# Redesigning a minibinder against a gamma carbonic anhydrase family protein

The target was a gamma carbonic anhydrase family protein.

Target sequence: MIQTYRNHTPRIDATCFVADNATIIGDVTMKADASVWFGSVIRGDKDHIEIGEGSNIQDNCTLHTDPQHVLTIGKHVTVGHNAILHGCHIEDEVLIGMGAIILNGAHIGSHSIIGAGALVTEHMQIPKNSIVVGCPAKVIKTISAQQIQEIQDNAMHYAQLGKEYKEM

Starting binder: GRDFPAEFMVIVRLFNNPGGLIQEEIDALRQLKKDVQEKYKKDGMPENFTLIIEISVLLDHAEEVKALYSDEEIAANAKV

Structure prediction before any mutation:
Amino acid sequence: MIQTYRNHTPRIDATCFVADNATIIGDVTMKADASVWFGSVIRGDKDHIEIGEGSNIQDNCTLHTDPQHVLTIGKHVTVGHNAILHGCHIEDEVLIGMGAIILNGAHIGSHSIIGAGALVTEHMQIPKNSIVVGCPAKVIKTISAQQIQEIQDNAMHYAQLGKEYKEM
Amino acid sequence: GRDFPAEFMVIVRLFNNPGGLIQEEIDALRQLKKDVQEKYKKDGMPENFTLIIEISVLLDHAEEVKALYSDEEIAANAKV
């Protein structure tokens, strides 16, 4: 369901895949080749949500905001199943592990992996090139070149899968 | 059939719990990674590729933590 909220209609690039049972409401922008998968809820009813080019929001995610806490997701980002992103800033080429929670004002630097089930607390600043795990989250090491390539490949694979689902 | 994402999240919840059983979680992550890799070789599905990345991150971390404990400490935790 794609729905206007007050004066804000979701702006979704024609190349995007949006699952039939996903919910996208209000002030939401999806750039080219982005995808939103089954059961996800994206509510731009308090502030802006942006989903960058080629990024994938996997099954049953919750994307929301508070006033003055814009949610921005960069290019080629993977948001794993059942993740909760709330008013945070995700730079390009990040992988958010399944079931992770990222709260208002948090910043995830490019080429980082947030481990499955991690809790990134309010206003936490994660440097670029970080491997992050735990509840609460902790930076445990610097990412490898191979892992950066895997993030990029994963985003490309999901963009291709989204195109396949659109053509069905 | 198997639900690999669900199996993984069970291990993640146990791993993130203070005082969890590190050896059993490591063994479970190793076996799960093998099983998902075999599935990915057959189906090429992106969801399995993503899961291999996520398992690898936690497995690497768990093995580094284990290397910091003595064998006696690990054995004591396994009995709890």
């Amino acid at each position: 369901m794609i729905q206007t909220y007050r004066n804000h209609t979701p702006r979704i690039d024609a190349t995007c895949f949006v699952a039939d049972n996903a919910t996208i409401i209000g002030d939401v922008t999806m750039k080219a080749d982005a995808s939103v998968w089954f059961g996800s809820v994206i509510r731009g009813d308090k502030d802006h949500i942006e989903i960058g080019e080629g990024s994938n929001i996997q099954d049953n995610c919750t994307l929301h905001t508070d006033p003055q806490h814009v949610l921005t997701i960069g290019k080629h980002v993977t948001v794993g199943h059942n993740a909760i992103l709330h008013g945070c800033h995700i730079e390009d080429e990040v992988l958010i592990g399944m079931g992770a929670i990222i709260l208002n004002g948090a910043h995830i630097g490019s080429h980082s992996i947030i481990g499955a089930g991690a809790l990134v607390t309010e206003h936490m600043q994660i440097p670029k090139n970080s491997i992050v795990v735990g509840c609460p989250a902790k930076v445990i090491k610097t990412i490898s070149a191979q892992q950066i390539q895997e993030i990029q490949d994963n985003a490309m694979h999901y963009a291709q899968l989204g195109k396949e689902y659109k053509e069905m | 059939g198997r639900d690999f994402p669900a199996e993984f999240m069970v291990i993640v919840r146990l791993f993130n719990n203070p005082g969890g059983l590190i050896q059993e979680e490591i063994d479970a992550l190793r076996q799960l990674k093998k099983d998902v890799q075999e599935k990915y070789k057959k189906d090429g599905m992106p969801e399995n590729f993503t899961l291999i990345i996520e398992i690898s991150v936690l497995l690497d971390h768990a093995e580094e933590v284990k290397a910091l404990y003595s064998d006696e400490e690990i054995a004591a935790n396994a009995k709890v």

All structures and binding outcomes here were computed, and none was checked by experiment.

## The faces of binder helices 1 and 3

Round 1 made the mutation His61Ile in binder helix 3, where histidine lay against target Ile140. Carrying it, the binder was predicted to bind worse than its parent, the starting design, which was kept. Isoleucine still touched target Ile140, while the contacts of helix 1 shifted. A flat, partly polar ring may have suited this spot better than a branched hydrocarbon.

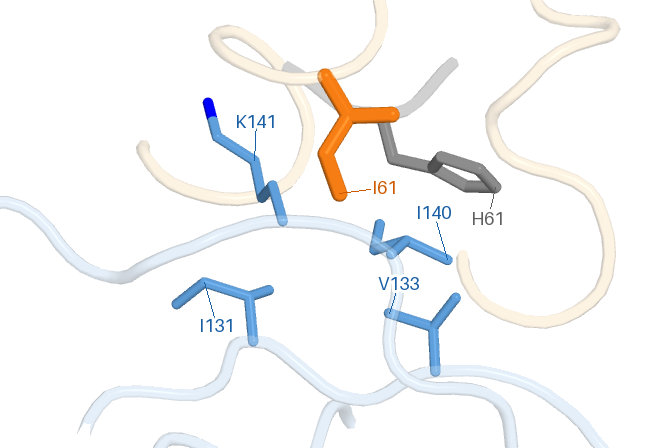
His61Ile near target Ile131, Val133, Ile140 and Lys141, with the old side chain gray, the new one orange and target residues blue. These views use one predicted model apiece and draw its polar contacts as dashes; the text goes by what most predictions agree on, which may be fewer bonds.

Round 2 combined Met9Phe, Glu54Trp and His61Asp. Binder Met9 had touched target Met98, and binder His61 target Ile140. Binder Glu54 had rested on target Gly97 and Met98, hydrogen-bonding to the latter's backbone. With these mutations, affinity was expected to fall sharply, and the parent stayed. No reliable bound arrangement emerged. Tryptophan could not accept a hydrogen bond as glutamate could, a possible cause that was not isolated.

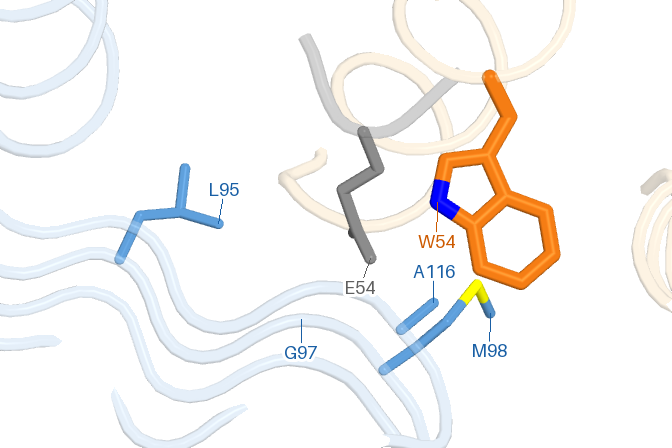
Glu54Trp laid onto the parent's pose, beside target Gly97 and Met98.

Round 3 introduced Pro5Met, Leu14Lys and Ala75Leu. Of the old binder residues, only Pro5 in helix 1 had a steady contact, with target Met98. Taken together, the mutations appeared to favor modelled binding, and the variant became the parent. Binder Met5 reached target His81 as well as Met98, while the other two stayed off the target. Its longer, flexible side chain plausibly helped, though the credit belonged to the set.

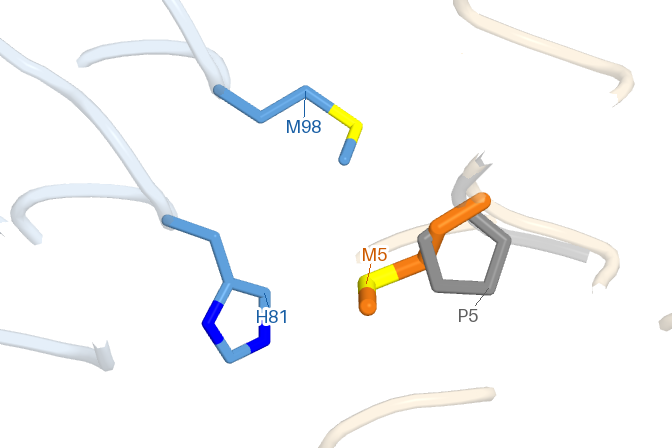
Pro5Met beside target His81 and Met98.

Round 4 tried Asn16Tyr, Thr50Leu and His61Ile. Binder Asn16 had hydrogen-bonded to the backbone of target Gly117, and binder Thr50 to target Asn154; binder His61 lay on target Val133 and Ile140. With all three in place, predicted binding was about the same, and the parent was retained. The tyrosine spread over target Val133 and nearby loops, bonding to the backbones of target Ala116 and Gly134. The leucine traded the hydrogen bond for contact with target Thr78 and Leu95. These gains may have offset the cost of His61Ile.

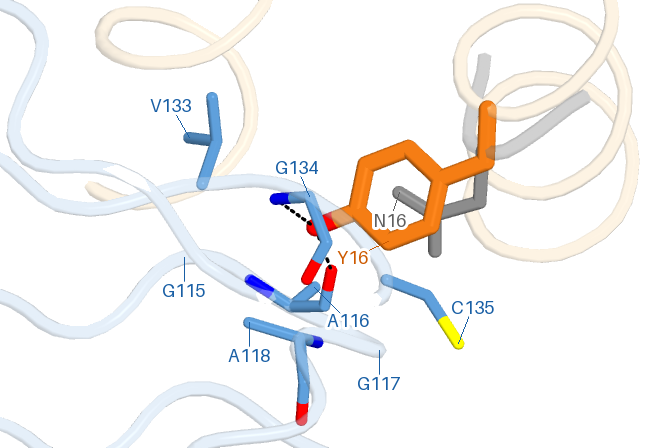
Asn16Tyr among target Ala116, Gly117, Val133, Gly134 and Cys135.

Round 5 paired Met5Tyr with Val57Tyr. The methionine had touched target His81 and Met98, and the valine target Ile113. Carrying both tyrosines, the binder was predicted to bind far worse and was discarded. Binder Tyr5 left target His81 and hydrogen-bonded to target Asn82. Binder Tyr57 added contacts with target Gly115, Ile131 and Val133 and a bond to the backbone of target Ala116. The added contacts did not explain the loss, though a large ring may have fitted poorly in valine's space.

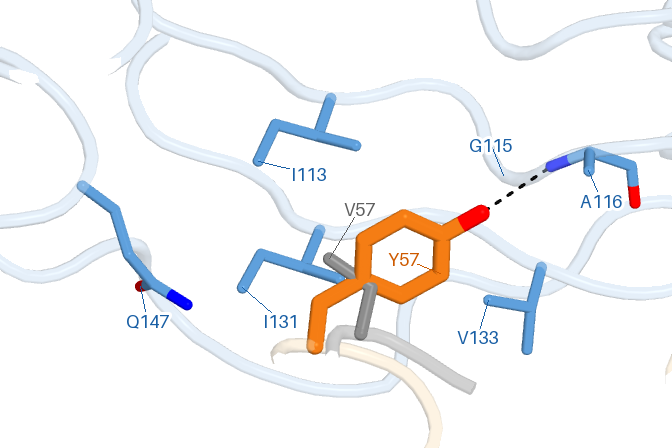
Val57Tyr near target Ile113, Ala116, Ile131 and Val133.

Round 6 made Phe8His and His61Glu. The phenylalanine had covered target Met98 and Ala116, and the histidine target Val133 and Ile140. After this change, affinity was expected to drop steeply, so the parent stood. The variant could not be placed on the target with confidence. Both mutations put more polar groups at nonpolar patches, and either could have been responsible.

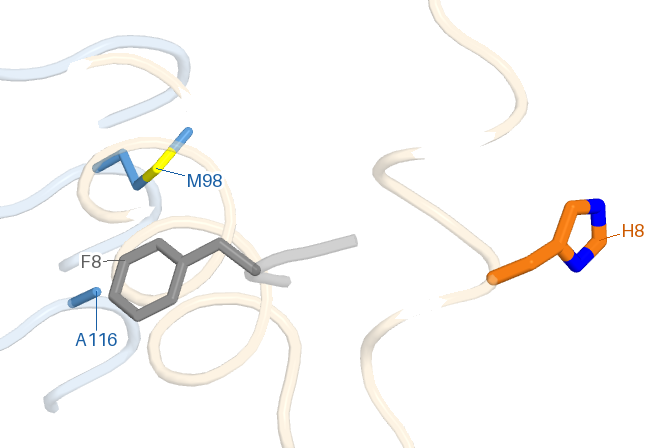
Phe8His laid onto the parent's pose, beside target Met98 and Ala116.

## The target's helix and the binder's outer surface

Round 7 tested Phe49Tyr in helix 3, where phenylalanine lay along a target helix at Glu150, Asp153, Asn154 and His157. Taken on its own, the mutation appeared neutral for predicted binding and was not adopted. Tyrosine kept these contacts except target Glu150, suggesting that the ring did the work and the hydroxyl added little.

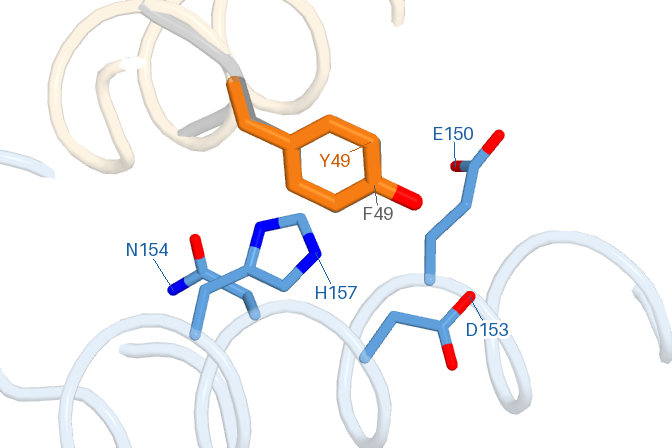
Phe49Tyr beside target Glu150, Asp153, Asn154 and His157.

Round 8 brought Ala28Lys in helix 2 and Asn77Gln in helix 4, where neither old residue had steady contact with the target. With both in place, computed binding was stronger, and this became the parent. Neither new side chain engaged the target, although binder Asn16 gained contact with target Cys135. The contacts offered no clear explanation.

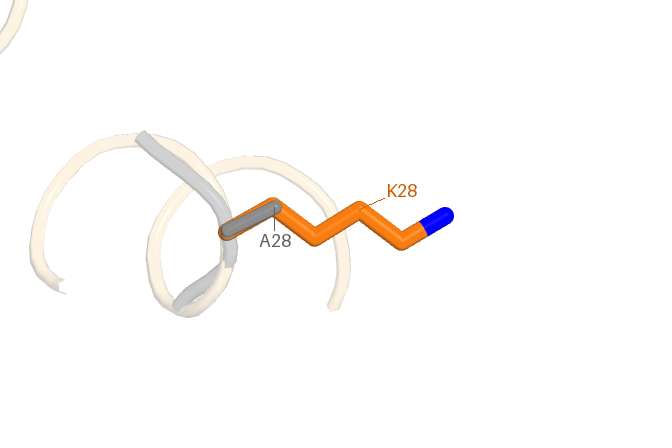
Ala28Lys, with no target residue close enough to be drawn.

Round 9 combined Glu47Ile, Phe49Val and Ile53Arg. The glutamate had grazed target Tyr158, the phenylalanine had lain along the target helix, and the isoleucine had touched target Leu95, Glu150 and Asn154. Carrying these mutations, the binder was predicted to bind far worse and was dropped. No trustworthy pose was found. Removing a ring and putting a charge beside target Leu95 may each have disrupted the packing.

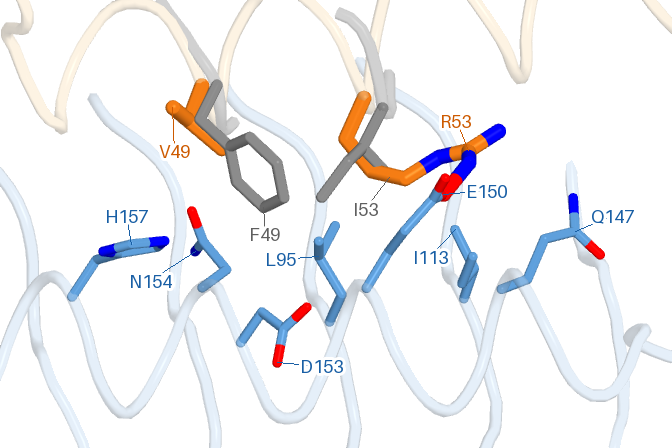
Ile53Arg and Phe49Val with target Leu95, Glu150, Asn154 and His157.

Round 10 made Pro18Lys in helix 1, at a position with no lasting target contact. With this mutation, affinity was expected to increase, and the variant became the parent. The lysine also stayed off the target, but binder Asp60 formed a salt bridge with target Lys141, binder Lys79 bonded to the backbone of target Cys135, and binder Asn16 touched target Gly134. Replacing proline, which restricts the backbone, may have let the binder settle differently.

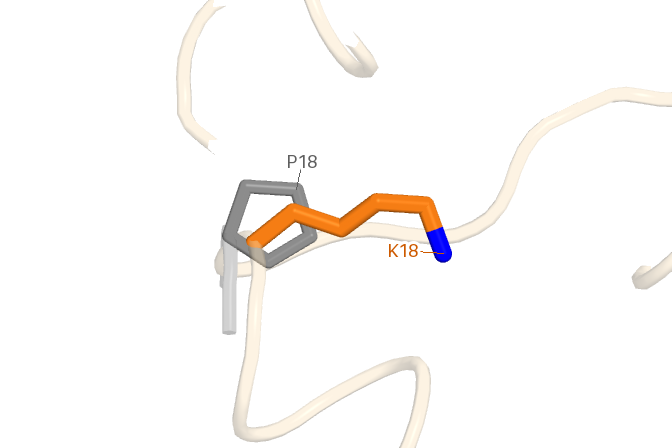
Pro18Lys, with no target residue near enough to show.

## The first half of helix 3

Round 11 introduced Met5Thr, Tyr40His and Thr50Lys. The methionine had touched target His81 and Met98, the tyrosine had brushed target His157, and the threonine had bonded to target Asn154. With these in place, modelled binding was about the same, and the parent was kept. Binder Thr5 touched only target Met98, binder His40 had no steady contact, and binder Lys50 lay against target Gln58 and Asn154. The lost hydrogen bond and reach to target His81 thus seemed dispensable in this combination.

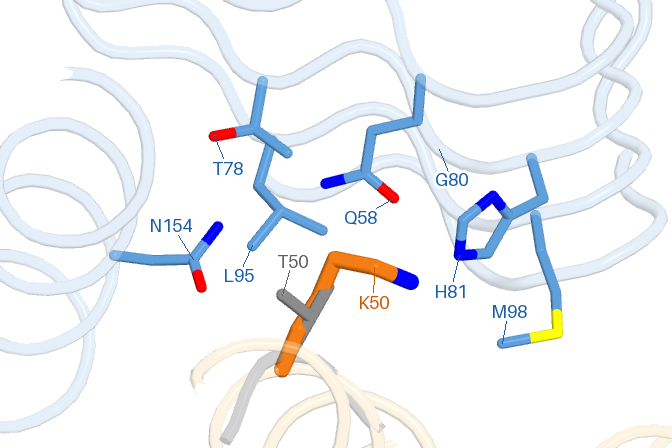
Thr50Lys near target Gln58, Leu95 and Asn154.

Round 12 tested Glu54Asp, shortening the side chain that rested on target Gly97 and Met98 and bonded to the latter's backbone. Carrying it, the binder was predicted to bind like the parent, which stayed. Aspartate kept the hydrogen bond and lay against target Gly97 and Ala116. A carboxylate of either length apparently served.

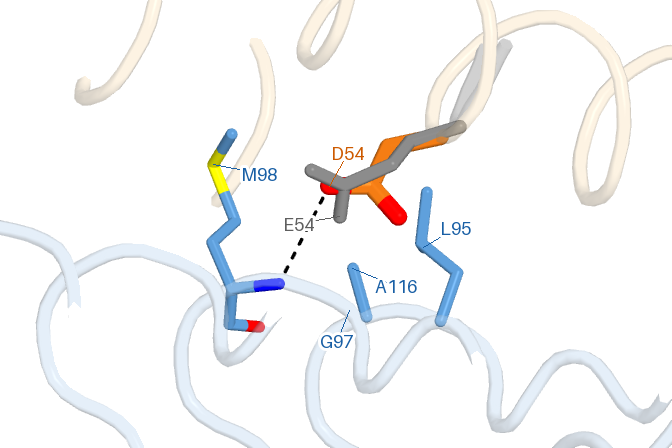
Glu54Asp beside target Gly97, Met98 and Ala116.

Round 13 combined Pro46Trp, Phe49His and Thr50Tyr. All three old residues had faced the target helix, the proline touching its His157, Tyr158 and Leu161. With this set, affinity was expected to decrease, and it was not carried forward. Binder Trp46 bonded to target Asn154 but lost target Leu161, and binder His49 made no steady contact. Binder Tyr50 left target Asn154 for target Gln58, Thr78, Leu95 and Met98. The added bulk may have loosened the fit between the helices.

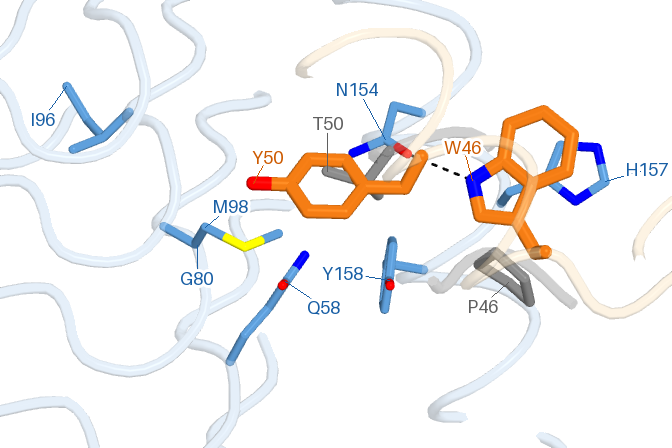
Thr50Tyr and Pro46Trp with target Gln58, Met98, Asn154, His157 and Tyr158.

Round 14 paired Thr50Trp with His61Met. The threonine had bonded to target Asn154, and the histidine had covered target Val133 and Ile140. With both mutations in place, predicted binding was far weaker, and the parent remained. Binder Trp50 lost the hydrogen bond and reached target Gly80, His81, Leu95 and Met98, while binder Glu54 stopped packing against target Met98. Binder Met61 lost target Val133. Crowding at position 50 and the missing ring at 61 were both plausible causes.

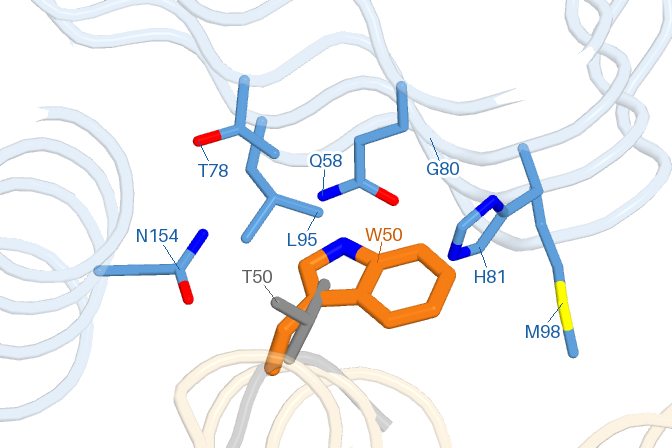
Thr50Trp among target Gly80, His81, Leu95, Met98 and Asn154.

## The edges of the interface

Round 15 made Val12Ile, Glu47Met and His61Tyr. The valine had touched target Ala116, the glutamate had skimmed target His81 and Tyr158, and the histidine had lain on target Val133 and Ile140. Taken together, the mutations appeared neutral for computed binding and were not kept. The isoleucine retained valine's contact, and the methionine touched target His81 while its backbone bonded to target Tyr158. The tyrosine kept histidine's partners and hydrogen-bonded to target Lys138, consistent with a preference for a ring there.

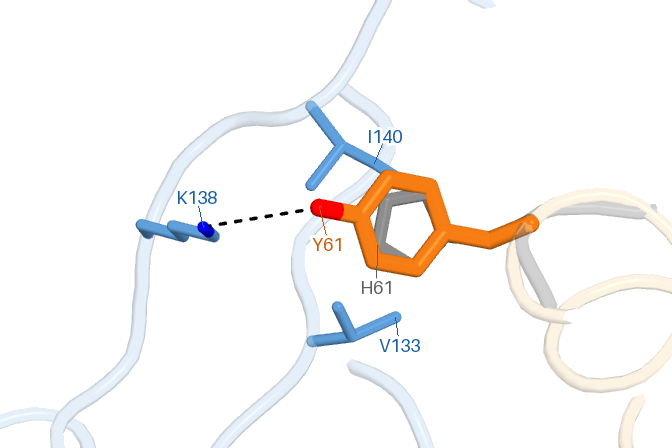
His61Tyr beside target Val133, Lys138 and Ile140.

Round 16 tested Glu47Asp, at a residue in only glancing contact with target His81 and Tyr158. With it in place, predicted binding was about that of the parent, which was retained. Aspartate hydrogen-bonded to target Tyr158, while binder Asp60 lost its salt bridge to target Lys141. The changes may have cancelled, or both may have mattered little.

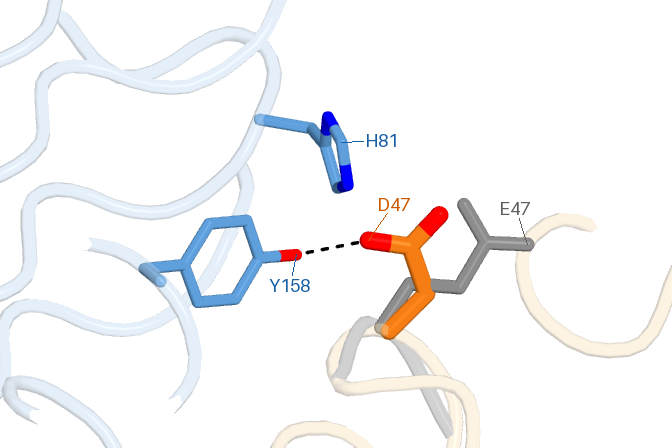
Glu47Asp near target His81 and Tyr158.

Round 17 made Met9His in helix 1, where methionine rested on target Met98. Carrying it, the binder was expected to bind like the parent, which stayed. Histidine only grazed target Met98, binder Met45 gained contact with target Leu161, and binder Asp60 again lost its salt bridge. Close packing at position 9 seemed to contribute little.

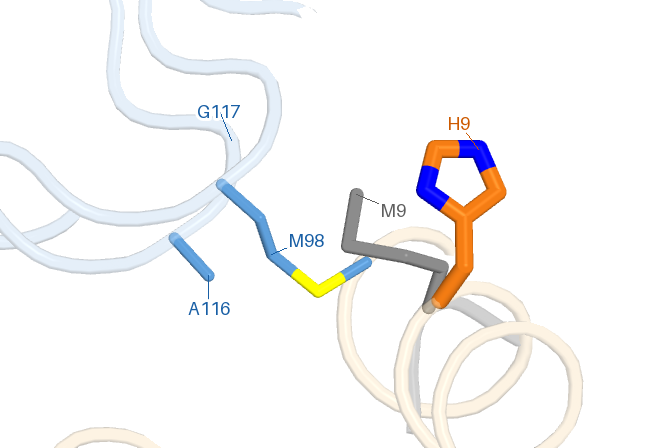
Met9His near target Met98, Ala116 and Gly117.

## The whole interface

The best design was the parent from round 10, carrying Pro5Met, Leu14Lys, Pro18Lys, Ala28Lys, Ala75Leu and Asn77Gln. It was predicted to bind far better than the start, with a confidently modelled interface.

Final binder: GRDFMAEFMVIVRKFNNKGGLIQEEIDKLRQLKKDVQEKYKKDGMPENFTLIIEISVLLDHAEEVKALYSDEEILAQAKV

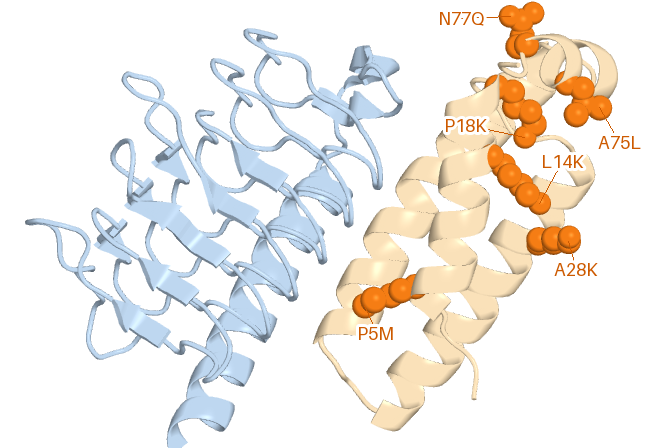
The final complex, with the target pale blue, the binder pale orange and side chains that differ from the start as orange spheres.

The predictions favored a largely nonpolar face built from two helices. In helix 1, binder Met5, Phe8 and Val12 covered the patch formed by target Met98 and Ala116, while binder Asn16 bonded to a loop backbone. In helix 3, binder Pro46, Phe49 and Ile53 followed the target helix, and binder Val57 met target Ile113. Position 49 accepted phenylalanine or tyrosine, and position 61 appeared to prefer histidine or tyrosine over target Val133 and Ile140. Polar anchors included an acidic side chain at binder position 54 for the backbone of target Met98, and binder Glu64, never varied, for target Lys141.

The predictions disfavored isoleucine at binder position 61 on its own. They also disfavored combinations with bulky aromatics at 46, 50, 54 or 57, arginine at 53, acids at 61, histidine at 8, or valine or histidine at 49, although none of these was tested alone. Extra contacts often brought no predicted gain, and most retained mutations lay away from the target. Overall, the predictions favored preserving the fit of helix 3 while varying the residues around and behind the binding face.